# Editing a nanobody against KdsC

The target is the bacterial enzyme 3-deoxy-D-manno-octulosonate 8-phosphate phosphatase, KdsC.

Target sequence: MAKHSTDLPSNSGLSNASKVQLLLLDCDGVLTDGGVTWTENGIEQKTFHIRDGLGIKLWQRAGFQVGIVTGRSSQVVKWRATELSIDFVKQGIGDKVAAVSELITSCNLDWESVAYIGDDLPDLPVIRRVGFGVAVADACLEVQEASDFTTQLPGGKGAVRETVEVLLRSRGWWKNLIEQYQGNGIA

Starting nanobody, numbered sequentially rather than by an antibody scheme: EVQLVESGGGLVQPGRSLTLSCAASGFTVDDYRMGWYRQAPGKQRELVAAIQNVKIDYADSVKGRFTISRDNAKNSIYLQMNSLRPEDTALYYCAASDDVFSDDMDYWGQGTQVTVSS

All structures here are computed rather than measured, so every effect on binding drawn from them is a prediction too.

1. Q: True or false: Lys55→Asn, in the binder's CDR2, would cost it some binding?

A: True, binding is predicted to drop. Lys55 rests against Gly63 in a target loop, and with Asn the nanobody has no reliable placement on KdsC. The shorter, neutral side chain may lack the reach or charge this spot needs. The starting sequence remains the working design.

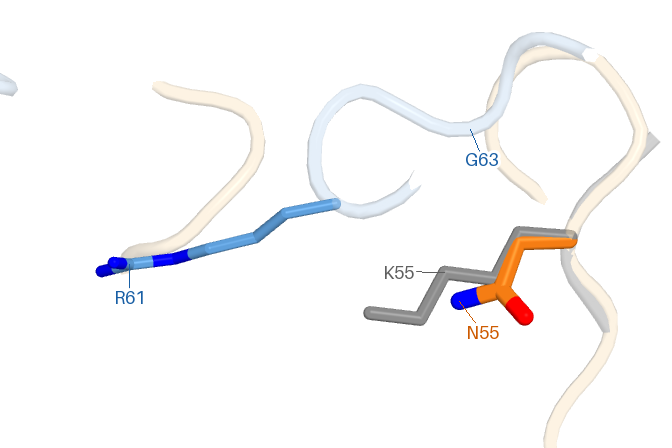
Lys55→Asn near target Arg61 and Gly63, with the old side chain gray, the new one orange and target residues blue. Dashes in these pictures mark polar contacts in a single prediction; the description keeps to bonds found in a majority of the models.

2. Q: Would Asp99→Leu, in CDR3, make the binder better?

A: Probably not; the model looks worse. Asp99 lies against Asn176 on a target helix, whereas the Leu variant finds no convincing binding position. A greasy side chain is plausibly a poor partner for that polar amide, and Asp99 stays.

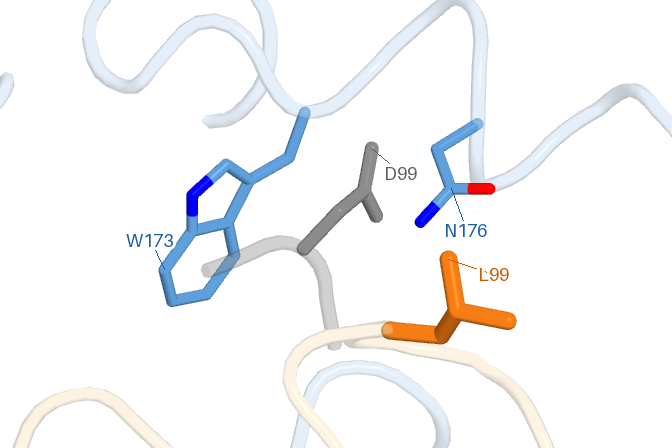
Asp99→Leu beside target Trp173 and Asn176.

3. Q: Would Asp99→Ser help or hurt the interaction with the target?

A: Hurt, by prediction. The complex again becomes uncertain, and the edit is dropped. Since Ser is polar, polarity alone seems insufficient here: the side chain may also need enough length to meet target Asn176.

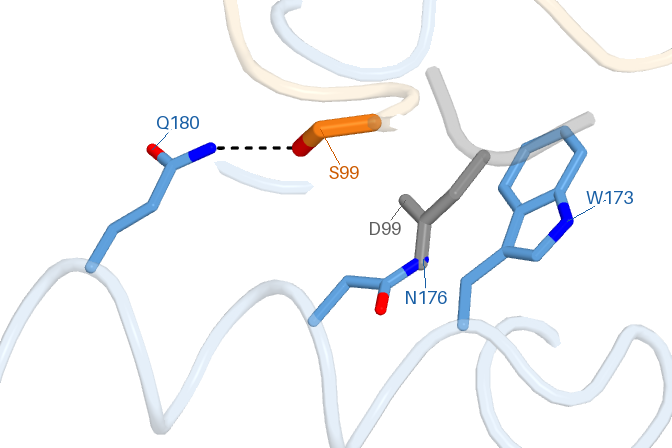
Asp99→Ser with target Trp173, Asn176 and Gln180.

4. Q: Is binding increased, decreased or unchanged by Asp98→Ser/Asp99→Ile/Phe101→Leu, all in CDR3?

A: Decreased, in the model. Asp98 only grazes target Trp173, but Phe101 nestles among target Arg61, Ala62, Leu168, Trp173 and Leu177, while its backbone hydrogen-bonds to Gln180. The variant cannot be placed reliably. Leu may underfill that largely hydrophobic pocket, and Ile99 may share Leu99's problem, but the blame cannot be divided. None of the edits is kept.

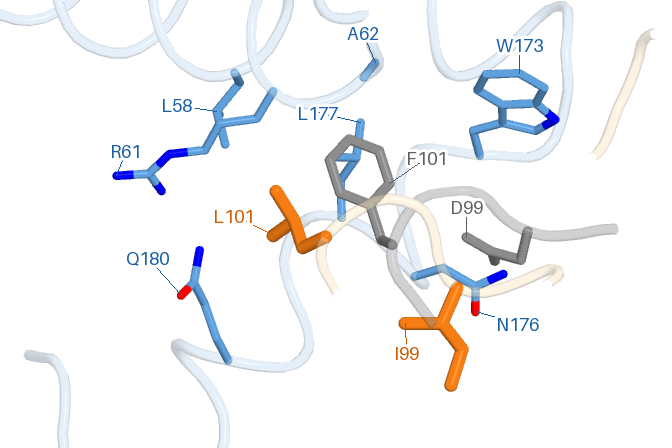
Phe101→Leu and Asp99→Ile among target Arg61, Ala62, Trp173, Asn176 and Leu177.

5. Q: What's the verdict on Asp31→Asn, in CDR1?

A: Favourable: predicted binding improves. Asp31 brushes target Trp173, and Asn31 brushes both Trp173 and Arg171. Such faint contacts do not explain the gain, although the amide removes a charge and adds a hydrogen-bond donor at nearly the same size. Asn31 joins the working design.

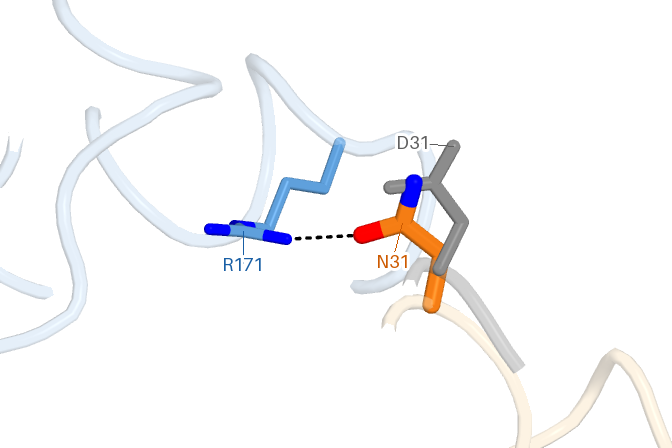
Asp31→Asn near target Arg171.

6. Q: True or false: Asp98→Met would weaken binding?

A: False; modelled binding is retained at about the same level. Asp98 skims target Trp173 and Asn176, whereas Met98 hydrogen-bonds to Trp173 through its own backbone. Binder Asn31 gains a hydrogen bond to target Gln21, and binder Asp99 gains one to Asn176 and settles against Trp173. These extra contacts bring no clear benefit, so Asp98 stays.

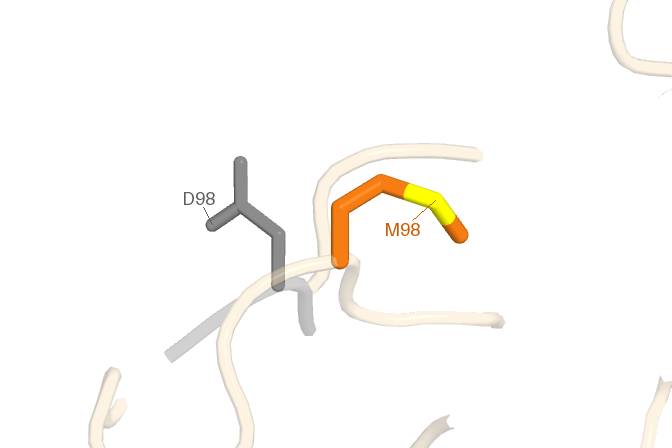
Asp98→Met, with no target residue near enough to be drawn.

7. Q: Would Gln52→Leu, in CDR2, make the binder better?

A: Probably not; the prediction looks unchanged. Gln52 hydrogen-bonds to the backbone of target Ala62. Leu cannot make that bond and instead leans on Ala62 and Gly63, apparently an even trade. The working design keeps Gln52.

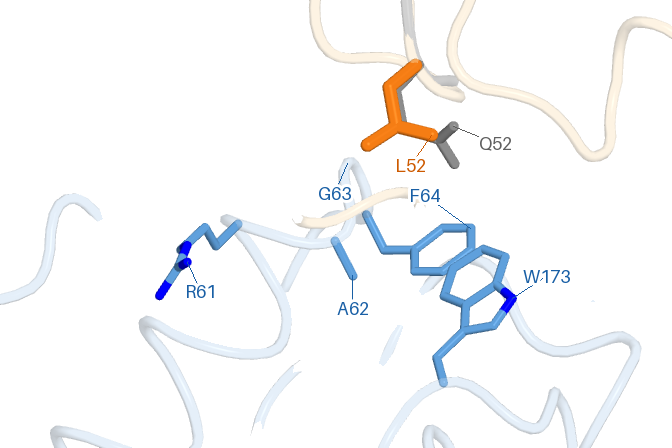
Gln52→Leu beside target Ala62, Gly63 and Phe64.

8. Q: Would Asn53→Pro/Lys55→Arg/Asp98→Leu, spanning CDR2 and CDR3, help or hurt?

A: Hurt, and the predicted loss is large. In the working design, Asn53 sits against target Gly63 and Phe64, Lys55 lightly meets Gln60, Arg61 and Gly63, and Asp98 makes only glancing contacts. The variant yields no trustworthy complex and is discarded. Proline could distort CDR2 beside binder Val54, whose backbone bonds to that of target Gly63, but the other edits may contribute.

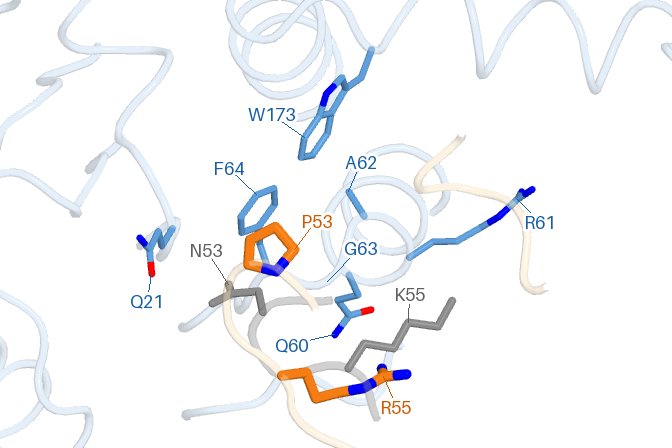
Asn53→Pro and Lys55→Arg near target Gln60, Arg61, Gly63 and Phe64.

9. Q: Is binding increased, decreased or unchanged by Asn53→Lys/Lys55→Ser/Asp98→Trp?

A: Sharply decreased, by prediction, with no dependable structure to inspect. Lys53 might crowd target Gly63 and Phe64, Ser55 shortens the side chain as Asn55 did, and Trp98 adds bulk near target Trp173. Any of these could be responsible, and none is carried forward.

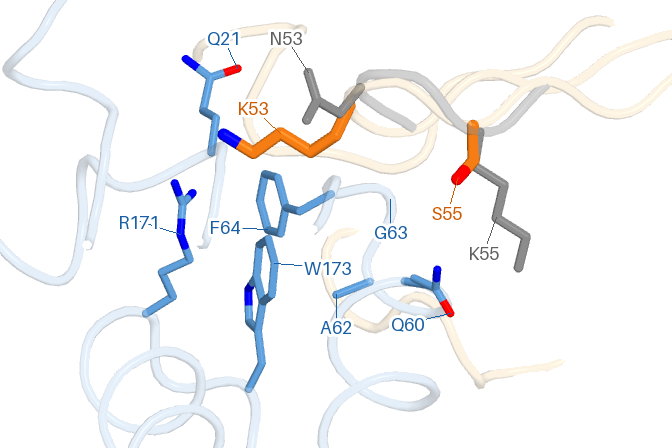
Asn53→Lys and Lys55→Ser overlaid on the working design, near target Gln60, Gly63 and Phe64.

10. Q: What's the verdict on Asn53→Gly/Asp99→Asn/Ser102→Gly?

A: Favourable, with stronger computed binding. Gly53 keeps only light contact with target Gly63 and Phe64. Asn99 lies against target Asn176 as Asp did, and Gly102 in CDR3 grazes Gln180 as Ser did. The backbone of binder Asp98 gains a hydrogen bond to Asn176. The glycines may let the loops settle more comfortably, though no single edit can be credited. All three enter the working design.

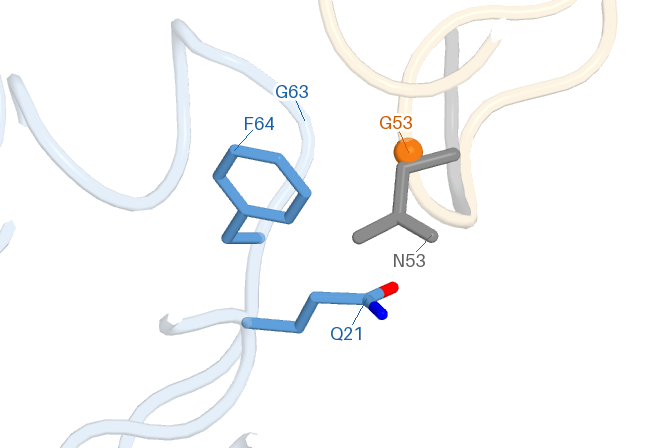
Asn53→Gly with target Gln21, Gly63 and Phe64.

11. Q: True or false: Asn31→Tyr would cost the binder some of its binding?

A: True, and a great deal is expected to be lost. In the current working design, Asn31 hydrogen-bonds to target Arg171, rests on Trp173 and also bonds to Trp173 through its own backbone. With Tyr, the nanobody's placement becomes unreliable. The ring is probably too large for this close polar arrangement, and Asn31 stays.

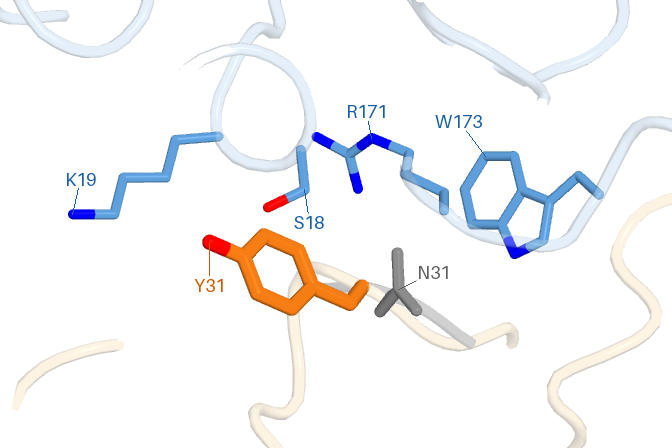
Asn31→Tyr among target Ser18, Lys19, Arg171 and Trp173.

12. Q: Would Asp30→Ser/Gln52→Arg/Val100→Ile, one edit in each CDR, make the binder better?

A: Probably not; predicted binding looks much the same. Ser30 gives up a faint contact with target Arg171. Arg52 exchanges the hydrogen bond to target Ala62 for packing against Ala62 and Gly63, and Ile100 reaches Ala62 as well as Val's partner, Trp173. Binder Lys55 gains a hydrogen bond to the backbone of target Gln60, but binder Asp98 loses its bond to Asn176. Gains and losses may cancel, and the variant is set aside.

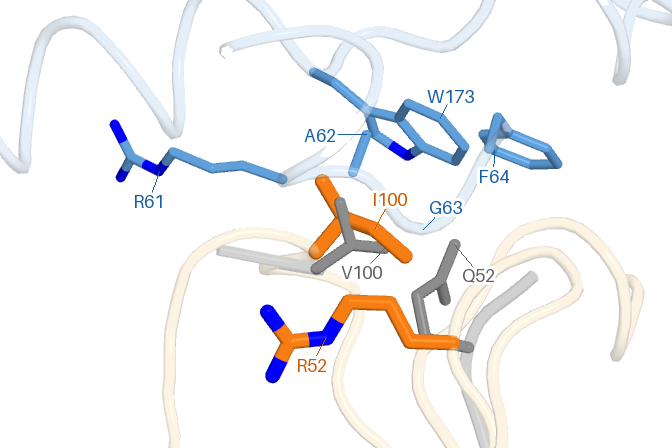
Gln52→Arg and Val100→Ile near target Ala62, Gly63 and Trp173.

13. Q: Would Gln52→Arg/Asp98→Asn/Val100→Met help or hurt the interaction?

A: Help, according to the model. Much as in the previous variant, Arg52 lies along target Ala62 and Gly63, Met100 spans Ala62 and Trp173, and binder Lys55 bonds to the Gln60 backbone. This time Asn98 preserves the backbone hydrogen bond to target Asn176, and binder Val54 gains contact with target Phe64. Adding packing while keeping that bond may make the difference, although the edits' separate shares are unknown. The working design takes all three.

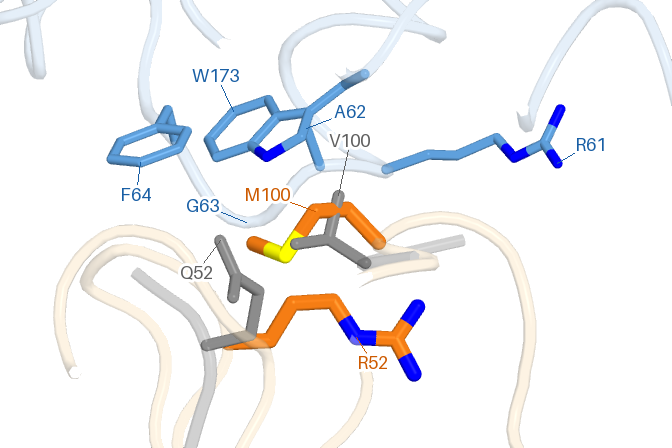
Gln52→Arg and Val100→Met near target Ala62, Gly63 and Trp173.

14. Q: Is binding increased, decreased or unchanged by Asn31→Leu?

A: Greatly decreased, in the prediction. Asn31 hydrogen-bonds to the backbone of target Arg171 and both bonds to and rests on Trp173, whereas Leu merely brushes the two. Leu is fairly close to Asn in size but has no polar group. Taken with the Tyr result, this suggests the site needs both compactness and hydrogen bonding. Asn31 is retained.

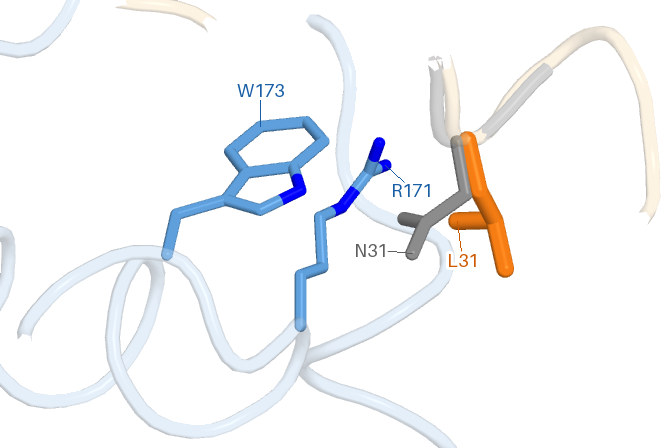
Asn31→Leu beside target Arg171 and Trp173.

15. Q: What's the verdict on Asn99→Asp, which restores the starting residue?

A: Neutral. Computed binding is about unchanged, and either residue sits against target Asn176. Shape and polarity seem to matter more here than charge. This hints that the gain in variant 10 owed more to the glycine edits, though neighbouring residues have changed since. Asn99 stays.

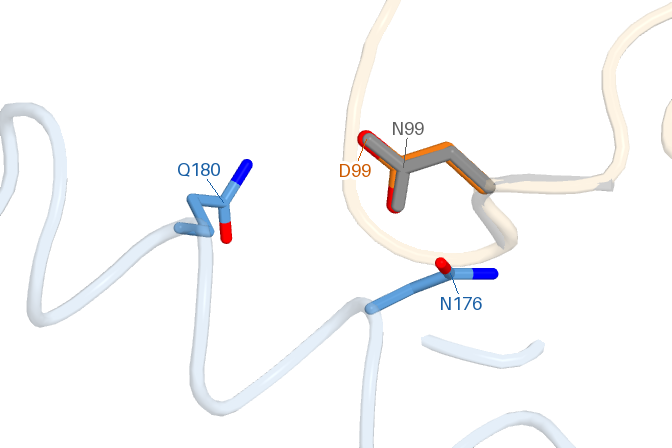
Asn99→Asp with target Asn176 and Gln180.

16. Q: True or false: Phe101→Tyr would weaken binding to the target?

A: True, predicted binding falls steeply. Phe101 occupies the pocket formed by target Arg61, Ala62, Leu168, Trp173 and Leu177, and one added hydroxyl leaves the nanobody without a credible binding position. The pocket probably lacks either the room or a hydrogen-bond partner for that group. Phe101 is kept.

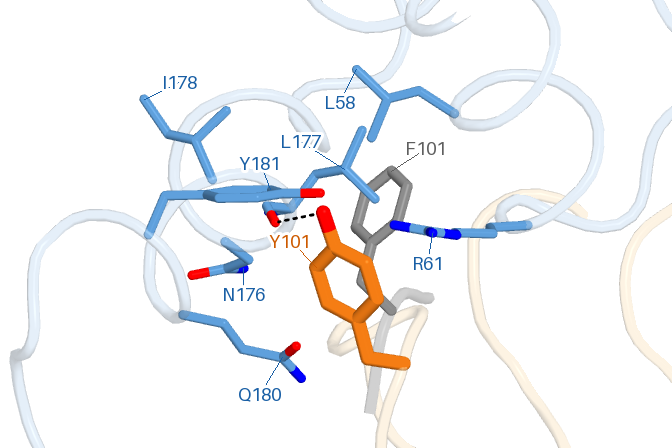
Phe101→Tyr among target Leu58, Arg61, Leu177, Gln180 and Tyr181.

The best design overall is variant 13, which carries Asp31→Asn/Gln52→Arg/Asn53→Gly/Asp98→Asn/Asp99→Asn/Val100→Met/Ser102→Gly. It is predicted to be far better than the start, with moderate confidence in its modelled interface.

Final sequence: EVQLVESGGGLVQPGRSLTLSCAASGFTVDNYRMGWYRQAPGKQRELVAAIRGVKIDYADSVKGRFTISRDNAKNSIYLQMNSLRPEDTALYYCAASNNMFGDDMDYWGQGTQVTVSS

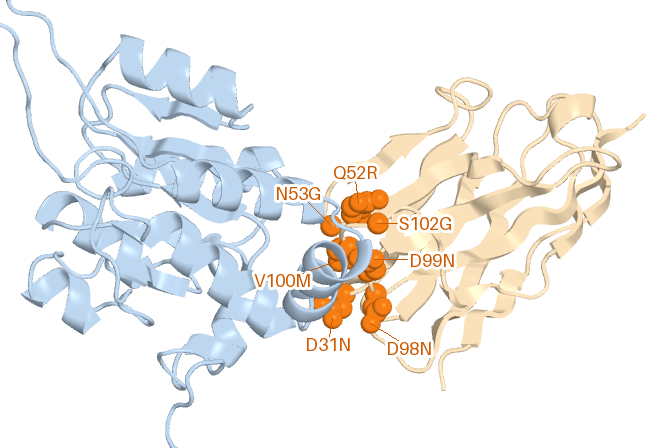
The whole final complex, with the target pale blue, the binder pale orange and side chains that differ from the start as orange spheres.

Against KdsC, the predictions favour a hydrophobic centre ringed by hydrogen bonds. At the centre, binder Phe101 fills the pocket between target helices, and Met100 covers target Ala62 and Trp173. Around it, the binder does best with a small amide at 31 to engage target Arg171 and Trp173, and with Asn or Asp at 99 against Asn176. Position 98 bonds through its backbone and tolerates Asp, Asn or Met.

In CDR2, the models favour Val54 paired backbone to backbone with target Gly63, and Lys55 reaching the backbone of Gln60. Binder position 52 accepts Gln, Leu or Arg. The glycines at 53 and 102, like Met100, are supported only as parts of combined edits.

The predictions argue against Tyr or Leu at binder position 31, Asn at 55, Leu or Ser at 99, and Tyr at 101. Pro or Lys at 53 and Leu at 101 are also suspect, though each was tried only alongside other edits.